# Shaping a nanobody against a PIN domain protein

The target is a PIN domain-containing protein from Geobacteraceae, and the binder is a 113-residue nanobody. All structures and outcomes here are model predictions, untested by experiment.

Target sequence: MKLWLLDADVIIKLLEIDVFDKLVDMHDLHVASTVVFEVKHYKRDGRKILVDFRAQYIDSGRVTETFATADEMQEVLKRLPPLRRQSIHAGETESLAVLVRQEELTICTFDSAAIKTLPFLDVTERAVSAERLLRTSGLTLSPGYKLDPRLSEEYFKSNIEQGLREFVYSHSG

Starting design: QVQLVESGGGLVQPGRSLRLSCAASGYNPGERLTAWYRQAPGKQRELVASIFSGGLSAYADSVKGRFTISRDNGKNTVYLQMNSLKPEDTAVYYCNVGIGDYWGQGTQVTVSS

This is the structural model for those sequences.
């Protein structure tokens, strides 16, 4: 069983395709406290479905809530180039700070800004695409279903490569 | 106190190869991010190559295809294999370990005919 740290956008997408509760039952899922606040609804079959994420998942003990201190979040931001500081928001910053602190966690995100910061935090090996998370969980989507491109392994790897290029550029004088 | 010891520098002719080593003493940094930088006289220090804790590598454009960074986990040593050396590669080469403050003393590489 792996310790997975999920961001809000991934959780919303997993709810939309009706696999999130299966993942909750299979794994030890963690979320940053800011992320709990951000998951308020998702869309399925054209309908908006409201979520009380705290009541349904946190208070029930099904998902573990974690947090980072303001100092831990600032330490993450200090390690990023100015452009990336401007492009990531509080939920992603808290999640990255938790990731840096807790070495056993693996983050799942499709936020391109967050993915590009991973080399600056030296945590590229502790991140996974949603497609990879589903495959390692043994979850098979219906034949013909096409996963959102942003959840794909290709999208994830492309953003990692861009982050690596940015890392080299920012340290090349 | 952590000490990083670079070795393997020297005077070589253009087109030849050198292998630099960076070994830690007094501390075992594990598989942390390690980078090679270089600084020529009158120039800013520039990143040459990085090897990340997960084993990914990244290179400056000026050395891609000629230099290879690698790690020997059993010896807590990071190497920089420098092939097809050019006079423009002449510099003091420094090892940097971790995100932050551990630097070695440097090793001189001089490429001259």
């Amino acid at each position: 069983m792996k310790l997975w740290l999920l961001d809000a956008d991934v959780i919303i997408k997993l709810l939309e395709i009706d696999v999130f509760d299966k993942l909750v039952d299979m794994h030890d899922l963690h979320v940053a406290s800011t992320v709990v606040f951000e998951v308020k609804h998702y869309k399925r079959d054209g309908r908006k479905i409201l979520v009380d994420f705290r009541a349904q998942y946190i208070d029930s003990g099904r998902v573990t809530e974690t947090f980072a201190t303001a100092d831990e979040m600032q330490e993450v931001l200090k390690r990023l180039p100015p452009l990336r500081r401007q492009s990531i928001h509080a939920g992603e910053t808290e999640s990255l700070a938790v990731l840096v602190r807790q070495e056993e966690l693996t983050i799942c995100t499709f936020d391109s800004a967050a993915i590009k910061t991973l080399p600056f935090l030296d945590v590229t090996e502790r991140a996974v695409s949603a497609e990879r998370l589903l495959r390692t969980s043994g979850l098979t989507l219906s034949p013909g279903y096409k996963l959102d491109p942003r959840l794909s392994e290709e999208y994830f790897k492309s953003n990692i490569e861009q982050g690596l290029r940015e890392f080299v550029y920012s340290h090349s004088g | 106190q952590v000490q990083l010891v670079e070795s393997g520098g020297g005077l070589v002719q253009p087109g030849r190869s050198l292998r630099l080593s960076c070994a830690a003493s007094g501390y075992n940094p594990g598989e942390r991010l390690t980078a090679w930088y270089r600084q020529a006289p009158g120039k800013q220090r520039e990143l040459v190559a990085s090897i990340f804790s997960g084993g990914l590598s990244a290179y400056a454009d000026s050395v891609k295809g000629r230099f290879t960074i690698s790690r020997d986990n059993g010896k807590n040593t990071v190497y920089l294999q420098m092939n097809s050396l050019k006079p423009e590669d002449t510099a003091v080469y420094y090892c940097n370990v971790g995100i932050g403050d551990y630097w070695g003393q440097g090793t001189q590489v001089t490429v001259s005919s």

Numbering runs sequentially along each chain rather than following an antibody scheme. The starting design sits against helices and loops toward the target's C-terminus. Its CDR1 residue L33 and CDR2 residue S53 hydrogen-bond to target D122, while F52 rests on target P119, L164 and F167. In the framework, L47 lies against target F167, V168 and H171, and E46 meets target S172.

Each variant is built on, and compared with, the working design, the best one so far. Mutations always refer to the binder.

## 1. S53P

Binder S53 hydrogen-bonds to target D122 and E125, using both its hydroxyl and its backbone. S53P is predicted to lower affinity sharply, and the working design stands.

No reliable pose emerges. Proline has neither a hydroxyl nor a backbone NH, so it probably cannot sustain these bonds.

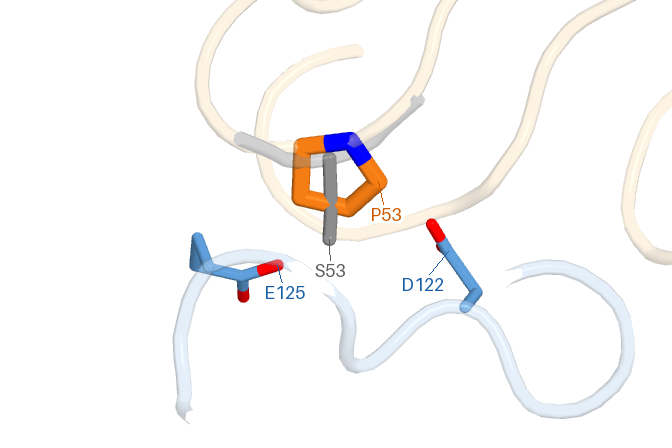
S53P laid onto the earlier pose near target D122 and E125, with the old side chain gray, the new one orange and target residues blue. Here and below, any dashes link polar atoms that lie close in one sampled model; a bond that most other predictions lack is treated as absent in the text.

## 2. L33N and S53A

Binder L33 rests on target D122 and F167 and makes a backbone hydrogen bond to D122, a partner it shares with S53. The predicted verdict on L33N with S53A is far worse, so both are dropped.

The model cannot place this variant confidently. Losing either the leucine's hydrophobic surface or the serine's hydroxyl could be responsible.

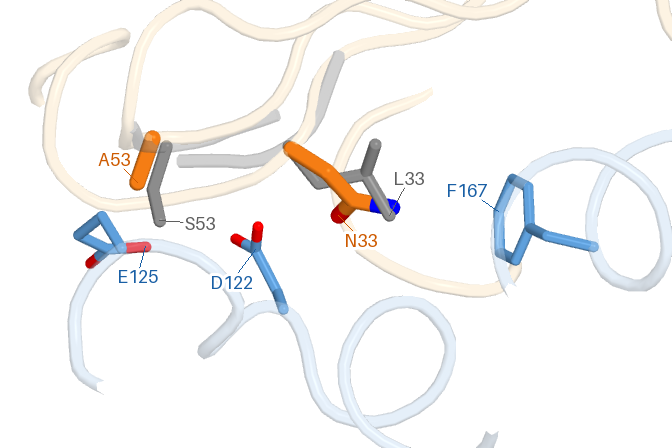
L33N and S53A laid onto the earlier pose near target D122, E125 and F167.

## 3. Y59G and I99E

Binder Y59, in CDR2, grazes target V168, and I99, in CDR3, grazes target F120. Given Y59G and I99E, the model expects diminished binding, and neither is kept.

G59 still brushes V168, but E99 has no stable contact. Glutamate may suit the aromatic neighbor poorly, or glycine may loosen the binder's backbone.

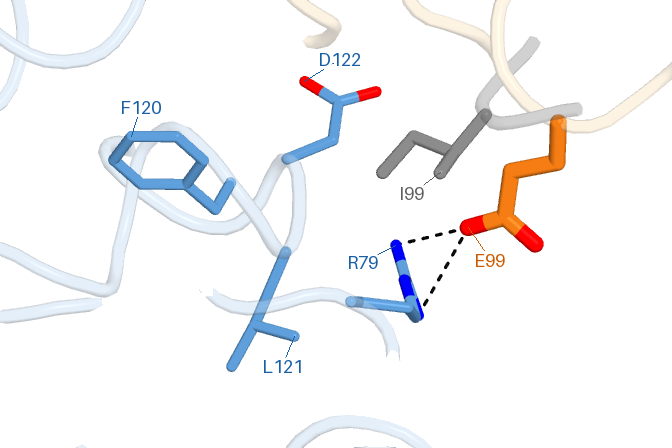
I99E beside target R79, F120, L121 and D122.

## 4. S53N

This mutation puts an amide in place of the hydroxyl that bonds to target D122 and E125. With S53N introduced, binding is predicted to weaken, so serine stays.

N53 keeps a backbone bond to D122 but merely leans on E125. Polarity alone seems insufficient: the larger amide probably misses the geometry that serine achieves.

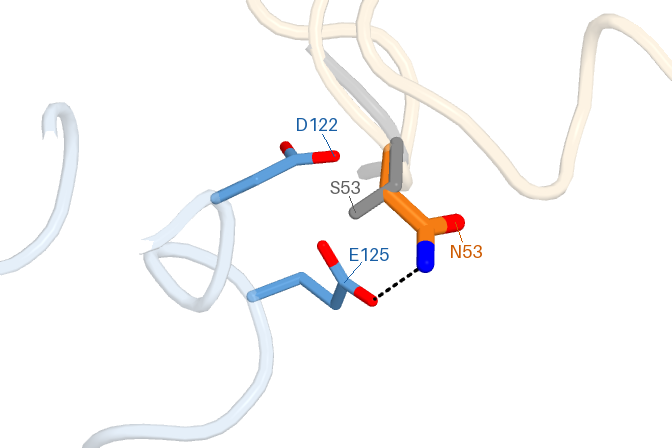
S53N beside target D122 and E125.

## 5. F52E

Binder F52 lies against target P119, L164 and F167, all nonpolar. With F52E in place, the target is predicted to be engaged far better, and this becomes the working design.

E52 hydrogen-bonds to target T124 and rests against T124, I160 and L164. Its neighbors rearrange too. Binder S53 trades D122 for bonds to T124 and the E125 backbone, L33 stops packing on D122, and R32 forms a salt bridge with that aspartate. Glutamate plausibly suits this boundary by offering methylenes to the nonpolar residues and a carboxylate to the threonine.

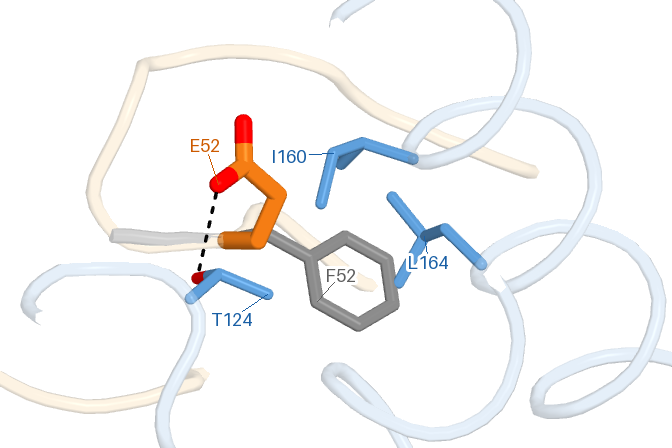
F52E beside target T124, I160 and L164, with the old binder laid onto the new pose.

## 6. N28T and G100L

Neither N28 in CDR1 nor G100 in CDR3 touches the target consistently. For the binder carrying N28T and G100L, predicted association is strongly disfavored, and both are discarded.

There is no dependable pose, and direct contacts offer no explanation. Asparagine and glycine can adopt unusual backbone angles, so a loop's shape may have changed.

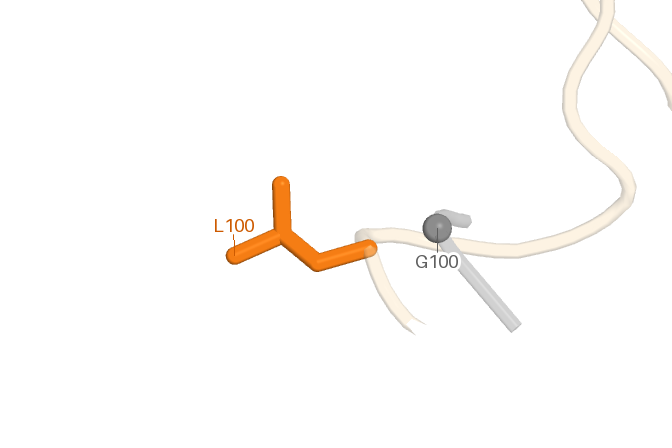
G100L, with no target residue close enough to be drawn.

## 7. S53A and L56K

Binder S53 now bonds to target T124 and the E125 backbone, while L56, also in CDR2, lies along target K157, I160 and E161. Together, S53A and L56K greatly lower predicted affinity, and neither is retained.

The complex is not confidently modelled. Alanine removes the hydroxyl, and lysine brings positive charge near K157, although E161 might offset it. The two effects cannot be separated.

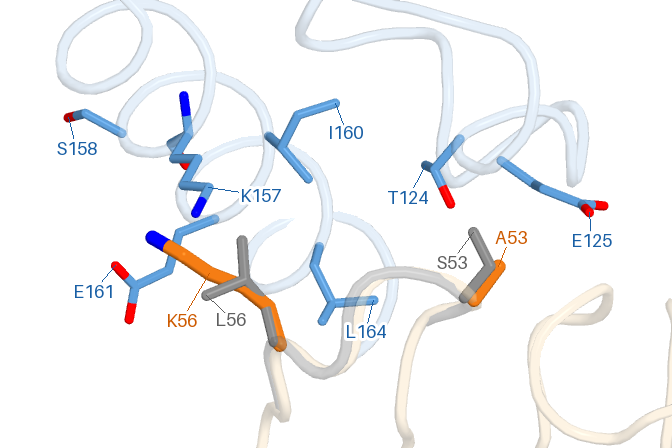
L56K and S53A laid onto the earlier pose near target T124, E125, K157, S158, I160, E161 and L164.

## 8. A58E

Binder A58, in CDR2, nestles against target L164, R165 and V168. The model's call on A58E is far worse, so alanine remains.

No convincing pose is found. Although R165 offers an opposite charge, a spot that fits a methyl group probably cannot bury a long, charged side chain.

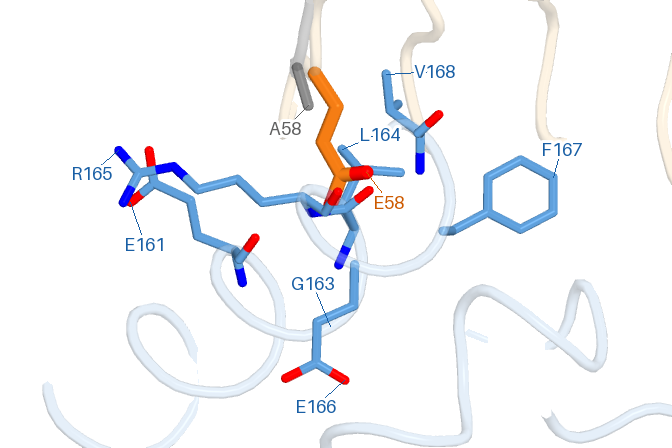
A58E laid onto the earlier pose near target E161, G163, L164, R165, E166, F167 and V168.

## 9. G98N

Binder G98, in CDR3, makes only glancing contact with target D122. Given G98N, expected binding is much diminished, and the working design is unchanged.

The binder's placement becomes uncertain. So light a contact explains little, but a side chain here may crowd the interface or strain the loop.

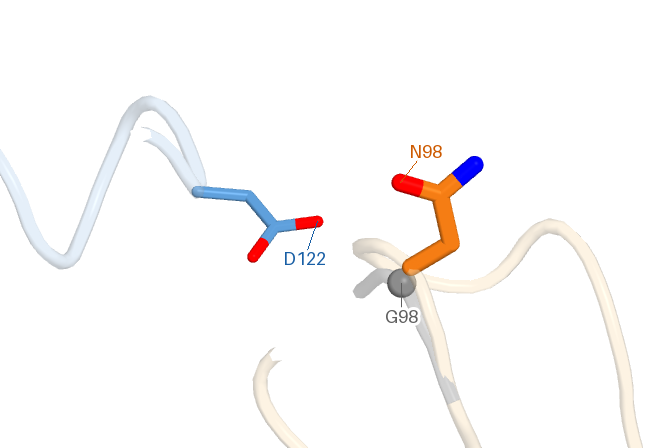
G98N laid onto the earlier pose near target D122.

## 10. E31T and L56I

Binder E31, in CDR1, skims target E125, and L56 lies along target K157, I160 and E161. With E31T and L56I introduced, binding is predicted to improve, and both join the working design.

T31 settles against E125, while I56 keeps leucine's three partners. Removing a negative charge beside E125 may help, as may isoleucine's different branching, but neither mutation is tested alone.

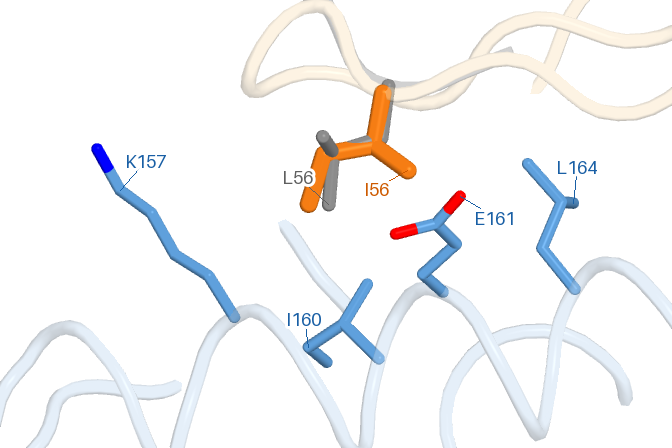
L56I beside target K157, I160, E161 and L164.

## 11. S50D and E52N

Binder S50, in CDR2, lightly touches target L164, F167 and V168, while E52 bonds to target T124. With S50D and E52N in place, predicted engagement is far poorer, and both are set aside.

No trustworthy pose results. Aspartate may be costly to bury on that nonpolar patch, or asparagine may be too short to reach T124.

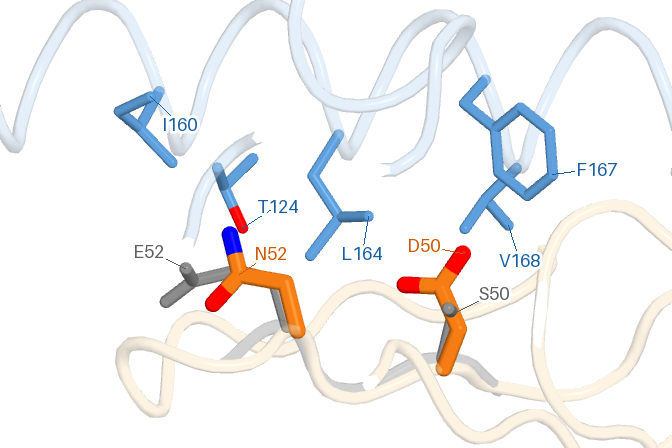
E52N and S50D laid onto the earlier pose near target T124, I160, L164, F167 and V168.

## 12. L33Q

Binder L33 rests on target F167, with its backbone bonded to target D122. For the binder carrying L33Q, predicted association is about on par with the working design, which keeps its leucine.

Q33 preserves the D122 bond and exchanges F167 packing for a hydrogen bond to the target's P119 backbone. Elsewhere, binder E52 stops packing on T124, and binder D101 is no longer near the like-charged D122. These gains and losses appear to cancel.

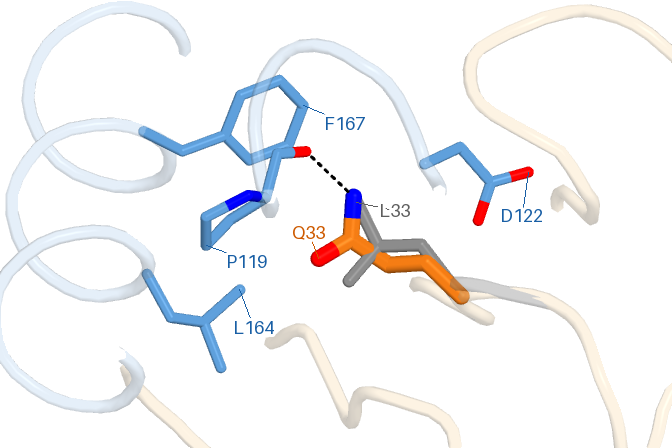
L33Q beside target P119, D122, L164 and F167.

## 13. S57I

Binder S57, in CDR2, just brushes target L164. S57I lowers predicted affinity substantially and is not adopted.

I57 makes the same faint contact. Binder L33 gains packing on target P119, while E52 and D101 change as they do with L33Q. These small shifts do not explain so large a loss.

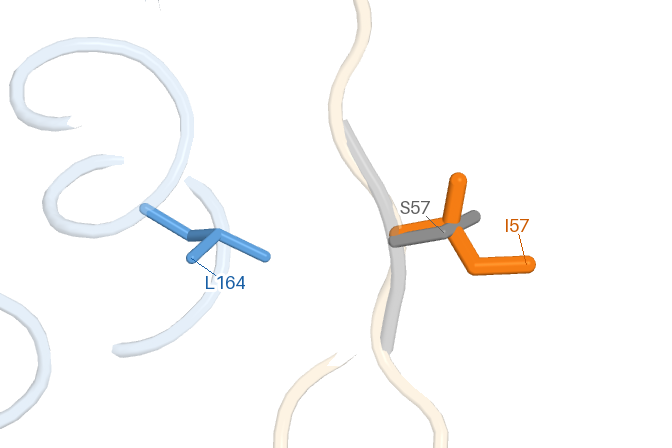
S57I beside target L164.

## 14. L33F

An aromatic ring replaces the leucine that rests on target F167 and bonds through its backbone to D122. The prediction for L33F is far worse, so leucine stays.

F33 keeps the bond and spreads across target F120, L164 and F167. However, binder T31 leaves E125, and S53 loses its T124 side-chain and E125 backbone bonds, bonding to the T124 backbone instead. Binder R32 also approaches the like-charged target R79. The ring probably buys local packing by displacing its neighbors.

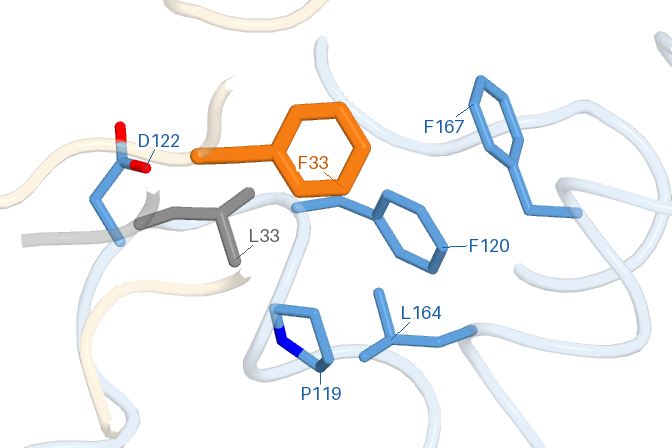
L33F beside target P119, F120, D122, L164 and F167.

## 15. R32L and E52L

Binder R32, in CDR1, forms a salt bridge with target D122, and E52 hydrogen-bonds to target T124. Given R32L and E52L, the model expects reduced binding, and neither is carried forward.

L32 only grazes D122 and E125, while L52 lies against T124, E125 and L164. Binder T31 loses its E125 packing, and S53 shifts its bonding from T124 toward E125. Nonpolar contact apparently cannot replace both polar links, though their separate contributions are unknown.

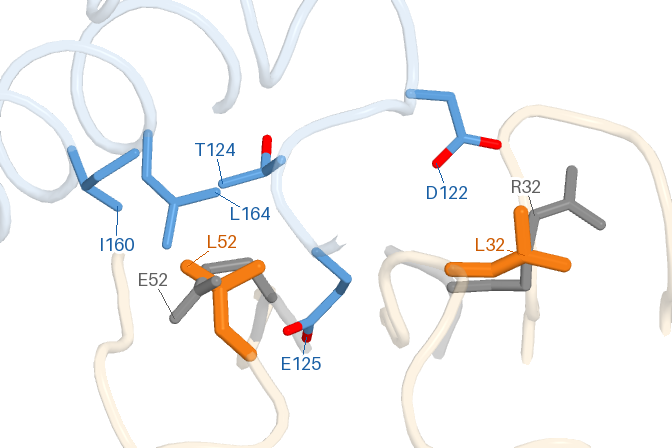
E52L and R32L beside target D122, T124, E125, I160 and L164.

## The resulting design

The best design overall carries E31T, F52E and L56I. It has a confidently modelled interface and is predicted to bind far better than the starting design.

Final sequence: QVQLVESGGGLVQPGRSLRLSCAASGYNPGTRLTAWYRQAPGKQRELVASIESGGISAYADSVKGRFTISRDNGKNTVYLQMNSLKPEDTAVYYCNVGIGDYWGQGTQVTVSS

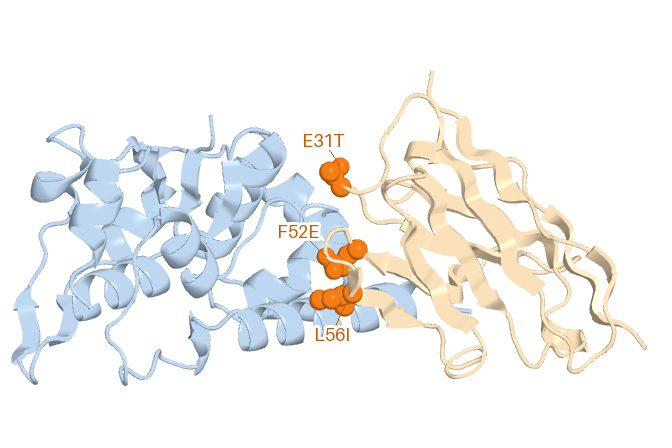
The whole final complex, with the target pale blue, the binder pale orange and side chains that differ from the start as orange spheres.

## What this target wants from a binder

Along the target's loop from D122 to E125, the predictions favor precisely placed polar groups. Glutamate at binder position 52 reaches T124 and gives the clearest single gain. Serine suits position 53, arginine at 32 pairs with D122, and the backbone at 33 bonds to the same aspartate.

Against the target's helices, they favor modest side chains: alanine at 58, and leucine or glutamine at 33. Isoleucine at 56 is supported only jointly with threonine at 31. Binder L47 and I99 add packing around target F167, though neither is varied alone.

The predictions disfavor proline or asparagine at 53, phenylalanine at 33 or 52, and glutamate at 58. They also warn against isoleucine at 57 and asparagine at 98, where the existing small residues matter despite making little contact with the target.